# Binder design against an HTH asnC-type domain, one substitution at a time

The target is an HTH asnC-type domain-containing protein from the Asgard group.

Target sequence: MEIFSIMVPLDEKDLQIIALLKDNSRYTTREMYQRSGIPQTTIYNRIKRLQERGIITRFTIELDRKKIGKGLLAYIMCTVSYRTSKGKKIDQYEIAQLVRQFPEVEEVSIVTGETDLIVRVALEDVDALNDFVISKLRDIDGIEKTKTSVVLSLL

Starting binder, a 65-residue minibinder: SDRYIEIAKRILAQEGFADPDDEDSPDAIEEMAYLMRENGISEEEVAKMTGDDAMAFLERNGPRR

A model of the two together, with the target as the first chain:
Amino acid sequence: MEIFSIMVPLDEKDLQIIALLKDNSRYTTREMYQRSGIPQTTIYNRIKRLQERGIITRFTIELDRKKIGKGLLAYIMCTVSYRTSKGKKIDQYEIAQLVRQFPEVEEVSIVTGETDLIVRVALEDVDALNDFVISKLRDIDGIEKTKTSVVLSLL
Amino acid sequence: SDRYIEIAKRILAQEGFADPDDEDSPDAIEEMAYLMRENGISEEEVAKMTGDDAMAFLERNGPRR
């Protein structure tokens, strides 16, 4: 393993390659060359370096939620109590990590303002959403209030 | 050593693989030559590679996507 400088800014070639990978990470180096004019060996080396630097963390997939039975998308705004029912001080990060573990939960954000957590969920239908909120989310000691917004359209 | 570098230069001179006006191409040629030597590919085998063969080789020996 080699030691590198702490930080080297992304240059124009890096940004072009990232944009292509964000469009389709399955592009071959030839396809990326055809779209950018960047030589294939350069594309290979730049991707390798982006992964080695931890700038590219992982490759993943994007799914059609309806086709996997999770066509209902919702945002749940949560407030988190300062202390538990037993008086223990609450760590919001710990609560967020617990919420993140539910399979229905796609993302948890700790945010500023009147809301403490924003939880994005994907579920089959409204009955599943109601069950999740009442039986799973609100069962967590420290979650005080929830307000749910169901997504009507995703553009 | 220099033999692998010269062979890599020839292979990668094909359109789209390396570009003498591209600042990254010299490092890419050296990386190719290094990997071929480290994997024990004979100079004769390397000399027969196309640019596509060379890219497939690089991708097999690099980080996976």

Structures and outcomes alike are computed here: a model judges how well each interface should hold, and nothing has been measured.

## Step 1: K9L

The parent, meaning the best design so far, is the starting binder. K9 sits in the binder's helix 1. What happens when this charged lysine becomes a greasy leucine?

Result: K9L leaves predicted binding essentially unchanged, and the parent stays. K9 has no lasting contact with the target, so there is little at the interface to lose. The model doesn't settle on a reliable placement for L9, so its surroundings can't be read in detail.

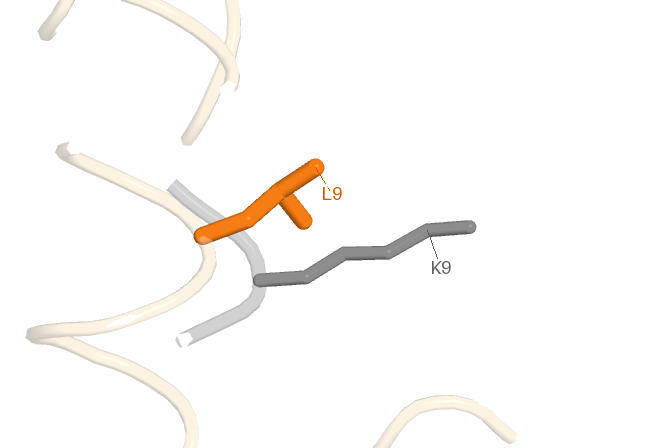
Close-up of K9L, with the old side chain in gray and the new one in orange; no target residue is close enough to be drawn. The close-ups each come from a single predicted structure, whose polar contacts are dashed; only those that persist from model to model count as bonds in the text.

## Step 2: D52Q

D52 lies in the binder's helix 4. Glutamine is polar like aspartate but carries no charge. Does the charge matter here?

Result: With D52Q, predicted binding is weaker, and the parent is kept. D52 forms a salt bridge with the target's R30. Glutamine can't replace that ionic pairing, which probably accounts for the loss, although the variant's own pose is too uncertain to show what Q52 does instead.

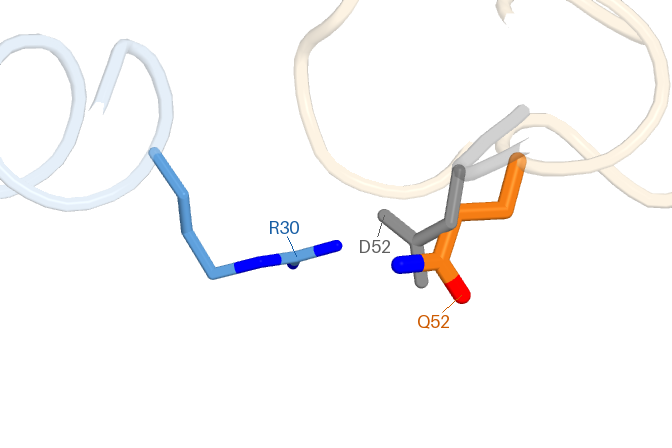
Close-up of D52Q, with the target's R30.

## Step 3: E15T

E15 is in the loop after the binder's helix 1. Threonine is shorter and uncharged. Can the loop do without the glutamate?

Result: E15T brings a predicted loss, so the parent does not change. The contacts explain little of it: E15 only grazes the target's Y33, and T15 has no dependable modelled position. A residue can evidently matter to the prediction without making a strong visible contact.

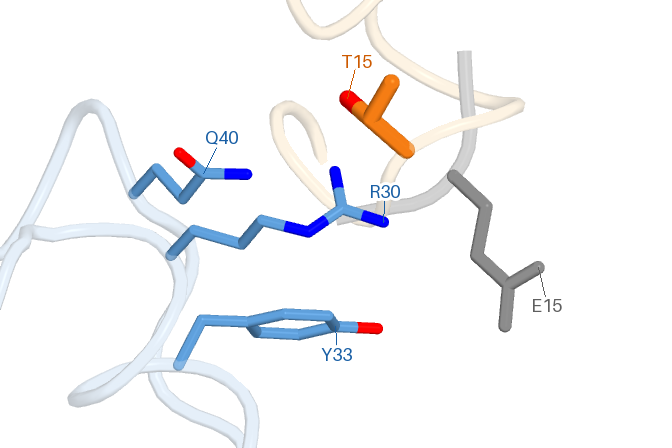
Close-up of E15T, with the target's R30, Y33 and Q40.

## Step 4: L58A

L58 is on the binder's helix 4. Alanine keeps the nonpolar character but removes most of the side chain. How much does that bulk contribute?

Result: Predicted binding is about level with the parent after L58A, so the substitution is not carried forward. In the parent, L58 rests against the target's Y44, and its backbone also hydrogen-bonds to that tyrosine. The pose with A58 is not trustworthy enough to say which of these contacts survive. The prediction suggests only that the full leucine side chain isn't essential in this design.

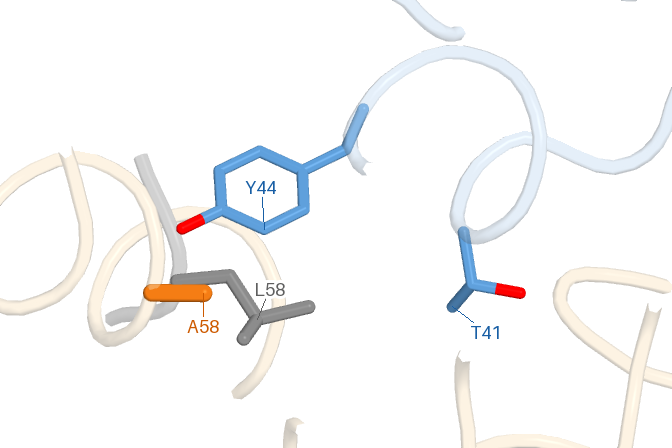
Close-up of L58A, with the variant laid onto the earlier design's pose and the target's T41 and Y44.

## Step 5: D24Q

D24 is near the start of the binder's helix 2. As at position 52, an acid gives way to its neutral, polar relative glutamine. Is the effect similar?

Result: D24Q makes predicted binding weaker, and the parent remains in place. D24 forms salt bridges with the target's K13 and R46 and also touches T42. Losing the negative charge beside two basic residues is the likely cause, though no clear placement emerges for Q24.

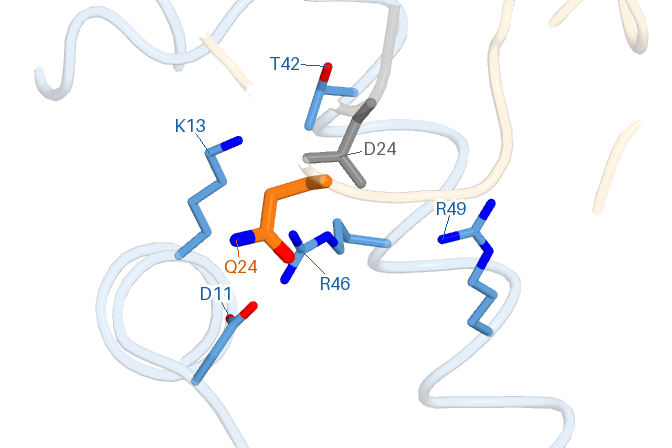
Close-up of D24Q, with the variant laid onto the earlier design's pose and the target's D11, K13, T42, R46 and R49.

## Step 6: G16Q

G16 is a loop residue next to F17. Glycine has no side chain, while glutamine has a long polar one. Is there room for it, and anything for it to do?

Result: There is a large predicted gain, and G16Q is carried into the new parent. The backbone pairing between position 16 and the target's Q40 is kept, while the new side chain lies against the target's Y33. That added contact is a plausible source of the improvement. Elsewhere, D24 gains contacts with the target's N45 and R46, while L12 loses its contact with T41 and L58 its backbone hydrogen bond to Y44.

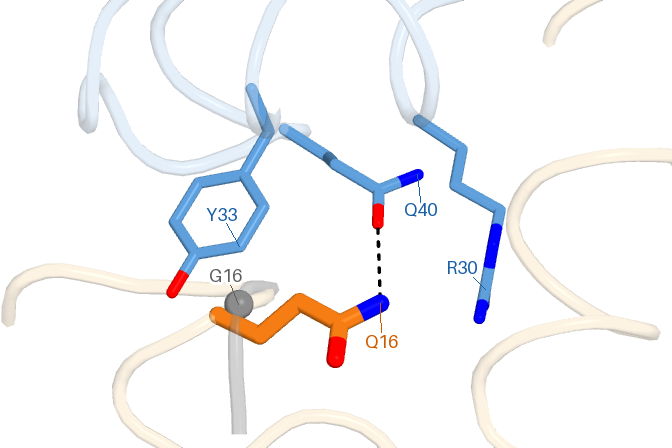
Close-up of G16Q, with the target's R30, Y33 and Q40.

## Step 7: F17I/E31Y

Two substitutions arrive together. F17, in the loop, trades an aromatic ring for a branched aliphatic side chain. E31, in helix 2, trades an acid for an aromatic residue. Can the parent absorb both?

Result: F17I/E31Y gives a large predicted loss, and the parent stands. F17 pairs backbone to backbone with the target's T41 and packs against Q40. E31 forms a salt bridge with the target's K48 and hydrogen-bonds to Y44. The double variant yields no reliable pose. Tyrosine can't supply the acid's charge opposite K48, which may contribute, but the two effects can't be separated.

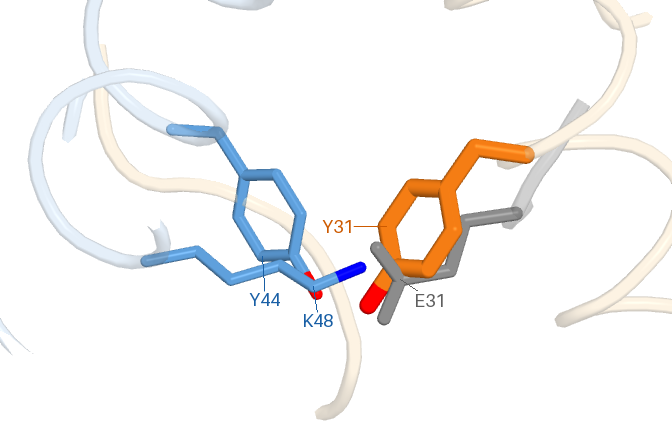
Close-up of E31Y, with the variant laid onto the earlier design's pose and the target's Y44 and K48.

## Step 8: A13V

A13 is in the binder's helix 1. Valine is also nonpolar, only somewhat larger and branched. Does such a modest change register?

Result: A13V causes a large predicted loss, leaving the parent as it was. The contacts do not explain it: A13 has no steady contact with the target, and V13 can't be placed with confidence. An effect on the binder's own fold is possible, but nothing in the contacts tests that.

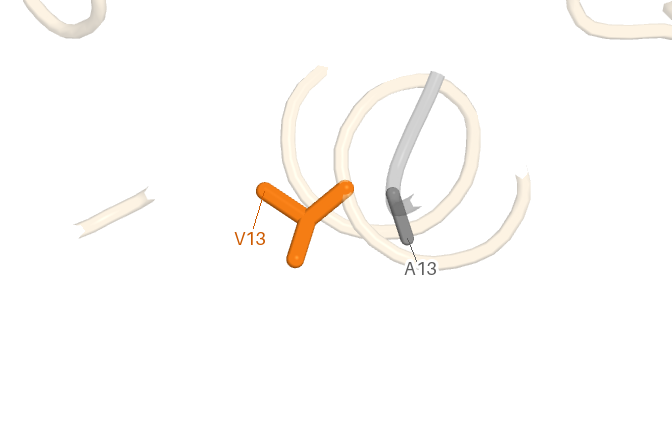
Close-up of A13V; no target residue is close enough to be drawn.

## Step 9: P26I

P26 is in the first part of helix 2, close to D24 and S25. Isoleucine replaces the rigid ring of proline with a flexible nonpolar side chain. Does the swap help or hurt?

Result: Predicted binding is stronger with P26I, which joins the parent. Again the contacts give no reason. Neither P26 nor I26 holds a steady contact with the target, and two contacts elsewhere disappear: S25's hydrogen bond to the target's T42 and M55's packing against T29.

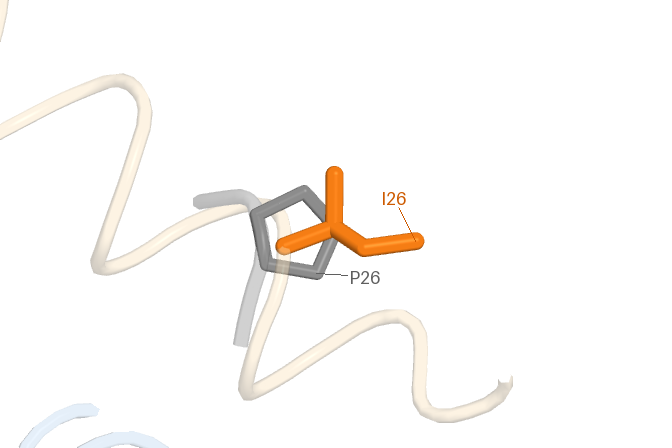
Close-up of P26I; no target residue is close enough to be drawn.

## Step 10: F17I/E31Y

The pair from step 7 returns, now in a parent that carries I26. Does the new background change the answer?

Result: F17I/E31Y again produces a large predicted loss, and the parent is retained. In this parent, F17 pairs through its backbone with both Q40 and T41 of the target, and E31 still engages Y44 and K48. The variant once more lacks a dependable pose. Repetition makes the pair look consistently unfavorable, but still doesn't show which member does the harm.

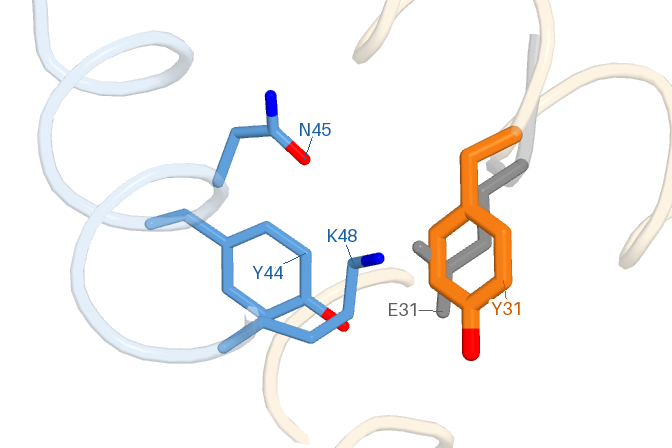
Close-up of E31Y, with the target's Y44, N45 and K48.

## Step 11: D27A/P63S

Two more substitutions come as a pair. D27, in helix 2, loses its acid and becomes a small alanine. P63, in the C-terminal loop, becomes a small polar serine. What is the net effect?

Result: D27A/P63S brings a predicted gain, and both substitutions enter the parent. D27's salt bridge with the target's R49 is gone, and A27 merely brushes N45. S63 keeps the packing that P63 had on Y44 and K48, and its backbone adds a hydrogen bond to Y44. That extra bond may help offset the lost salt bridge, but the pair was modelled only together, so neither member can claim the gain. D52's salt bridge with R30 also appears in the new model, as does packing of A28 on Y44.

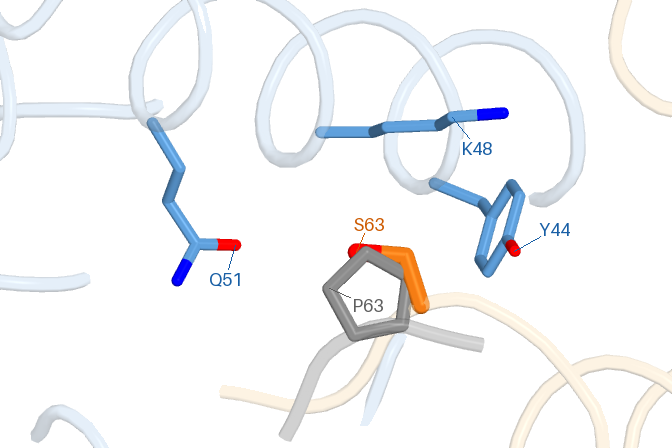
Close-up of P63S, with the target's Y44, K48 and Q51.

## Step 12: A28R

A28 is in helix 2, one residue after the new A27. Arginine is long and positively charged. Can this position take it?

Result: A28R leads to a large predicted loss, so the parent is unchanged. A28 packs closely on the target's T41 and Y44. A side chain as large as arginine probably can't fit in the space that alanine occupies, and the model finds no convincing pose for it.

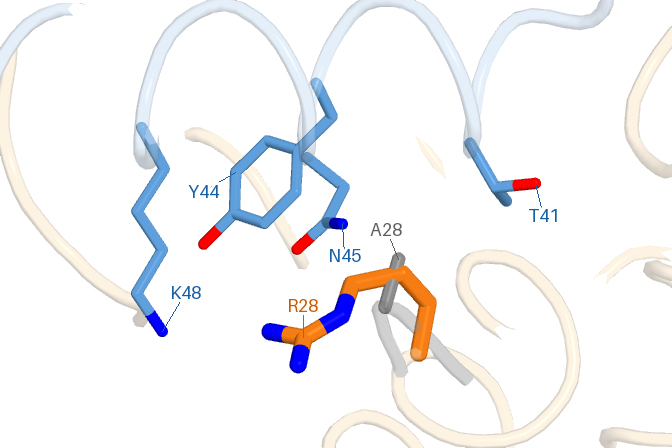
Close-up of A28R, with the target's T41, Y44, N45 and K48.

## Step 13: S25R

S25 is also in helix 2, near its start. Here a small polar residue is exchanged for arginine. Does a longer reach pay off?

Result: S25R gives a large predicted loss, and the parent holds. S25's hydrogen bond to the target's T41 is reduced to a glancing touch by R25. F17 also loses its backbone pairing with Q40 and T41, while L12 gains contact with T41 and R65 with L21. The bulk of arginine may push the neighboring loop out of place.

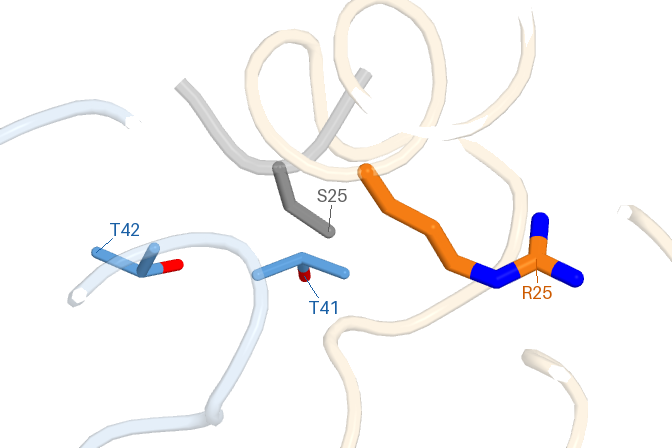
Close-up of S25R, with the target's T41 and T42.

## Step 14: G62S

G62 is in the C-terminal loop, just before S63. Serine adds a small polar side chain. Is the extra group useful?

Result: Predicted binding is weaker after G62S, and the parent is not replaced. G62 hardly meets the target's Y44, whereas S62 packs against it. But S63 loses its contacts with Y44 and K48, which probably outweighs the new contact. E59 and R64 do gain contacts, with the target's T29 and F59 respectively.

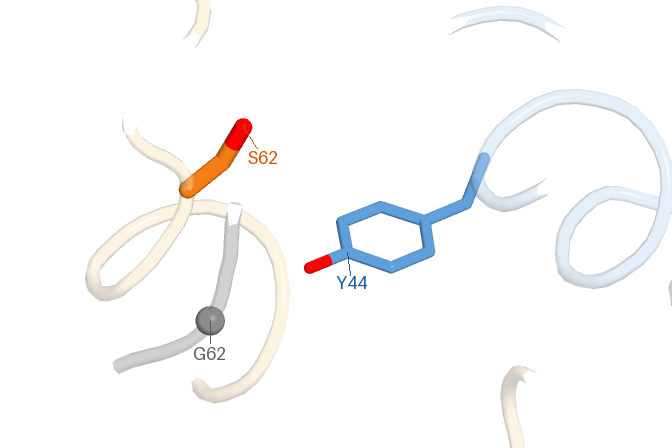
Close-up of G62S, with the target's Y44.

## Step 15: S63E

S63 itself now changes, from a small neutral residue to a longer, negatively charged one. The target is rich in basic residues. Does an acid fit here?

Result: S63E yields a predicted loss, and the parent goes forward unaltered. S63's backbone hydrogen bond to the target's Y44 and its packing on Y44 and K48 all vanish, and E63 keeps no steady contact. A compact residue seems to suit this close contact better, even with a lysine nearby.

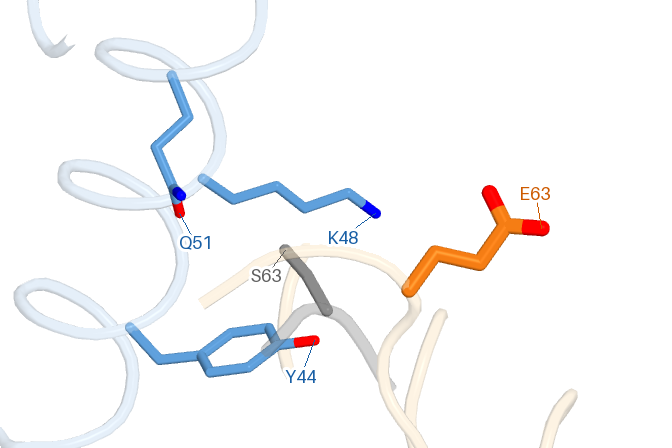
Close-up of S63E, with the target's Y44, K48 and Q51.

## Step 16: R64Q

R64 is the next-to-last residue of the binder. Glutamine is shorter and neutral. Does this arginine's charge count?

Result: R64Q makes no real difference to predicted binding, so the parent stays. Both R64 and Q64 only skim the target's Q51, which fits the flat outcome.

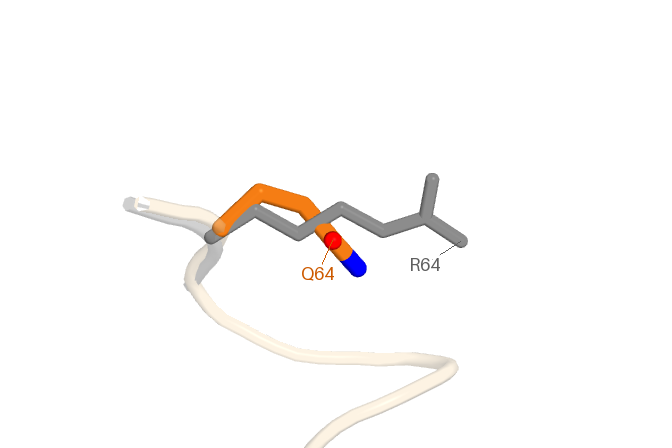
Close-up of R64Q; no target residue is close enough to be drawn.

## Step 17: L58W

Position 58 in helix 4 is revisited, this time with a much larger aromatic side chain instead of a smaller one. Is there space to fill?

Result: L58W results in a large predicted loss, and the parent is preserved. L58 packs on the target's Y44, and no credible pose emerges with W58. Tryptophan is probably too big for this spot, a reading that agrees with alanine's neutral outcome in the starting design.

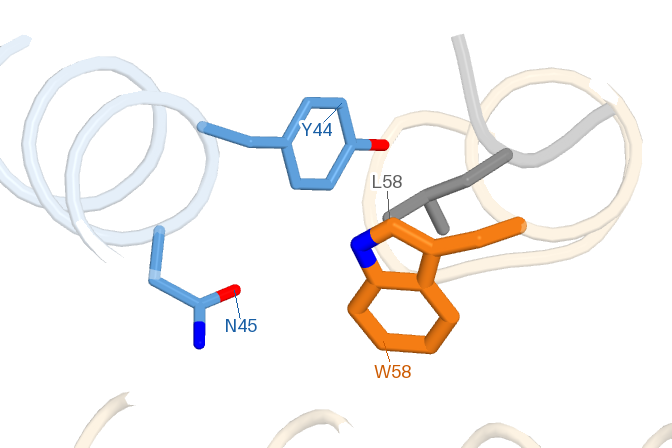
Close-up of L58W, with the target's Y44 and N45.

## Step 18: A27Q

A27, introduced in step 11, is replaced by glutamine, which is longer and able to hydrogen-bond. Does that ability add anything?

Result: Predicted binding barely moves with A27Q, and the parent keeps its alanine. A27 lightly touches the target's N45, while Q27 hydrogen-bonds to it. One new polar contact doesn't guarantee a gain, perhaps because its benefit is offset by the cost of burying polar groups.

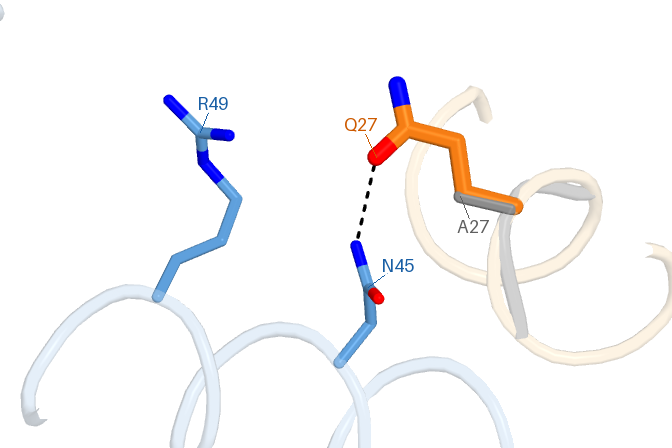
Close-up of A27Q, with the target's N45 and R49.

## Step 19: R65T

R65 is the binder's last residue. Threonine is much shorter and uncharged. Can the chain end do without its arginine?

Result: R65T comes with a predicted loss, and the parent remains the best design. R65's side chain hydrogen-bonds to the backbone of the target's S25 and Y27 and packs on I47 and F59. T65 keeps no steady contact, probably because it is too short to reach, and S63 also loses its packing on Y44.

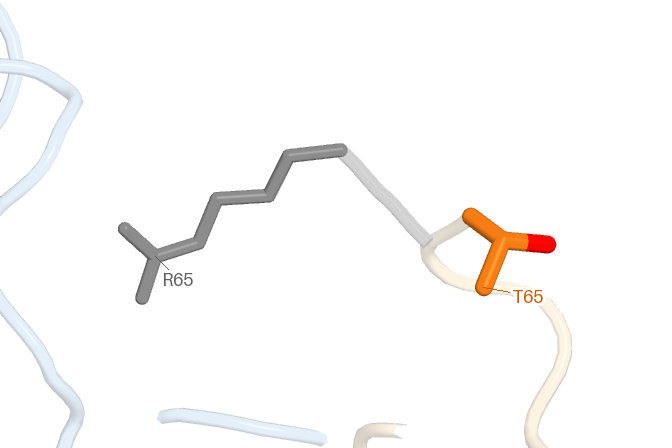
Close-up of R65T, with the old binder laid onto the new pose; no target residue is close enough to be drawn.

## The final design

The best design carries G16Q, P26I, D27A and P63S, and its predicted binding is far stronger than the starting binder's.

Final sequence: SDRYIEIAKRILAQEQFADPDDEDSIAAIEEMAYLMRENGISEEEVAKMTGDDAMAFLERNGSRR

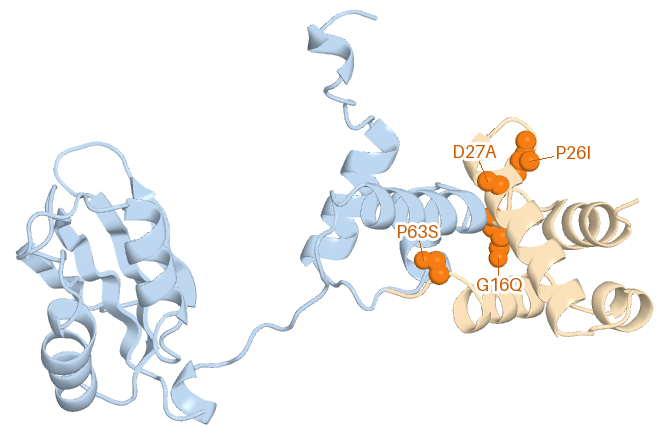
The whole final complex, with the target in pale blue, the binder in pale orange and the side chains that differ from the start as orange spheres.

## What this target wants from a binder

The predictions favor acids facing the target's basic residues. D24 meets R46 and R49, and D52 meets R30; neutral glutamine was predicted to be weaker at both binder positions. D22, opposite K13, and E31, opposite K48, fit the same pattern, but D22 was never varied and E31 changed only alongside F17.

The loop at positions 16 and 17 pairs through its backbone with the target's Q40 and T41. At 16, a glutamine that also reaches Y33 is strongly favored over glycine. Keeping F17 is prudent, though its own contribution was never isolated.

Where helix 2 meets T41 and Y44, small residues are favored: serine at 25 and alanine at 28. Arginine at either is predicted to be very costly. Position 58 tolerated alanine in the starting design, but tryptophan looks far too large. In the C-terminal loop, glycine at 62 and a compact residue at 63 are favored near Y44, while R65 needs its length and its hydrogen bonds.

Some positions lack a contact-based explanation: the predictions favor keeping A13 and E15, and prefer isoleucine to proline at 26. Positions 9, 27 and 64 look more permissive.

Above all, the predictions advise against neutralizing acids that pair with basic residues, forcing bulk into close-packed spots, or assuming that one added contact will improve the whole interface.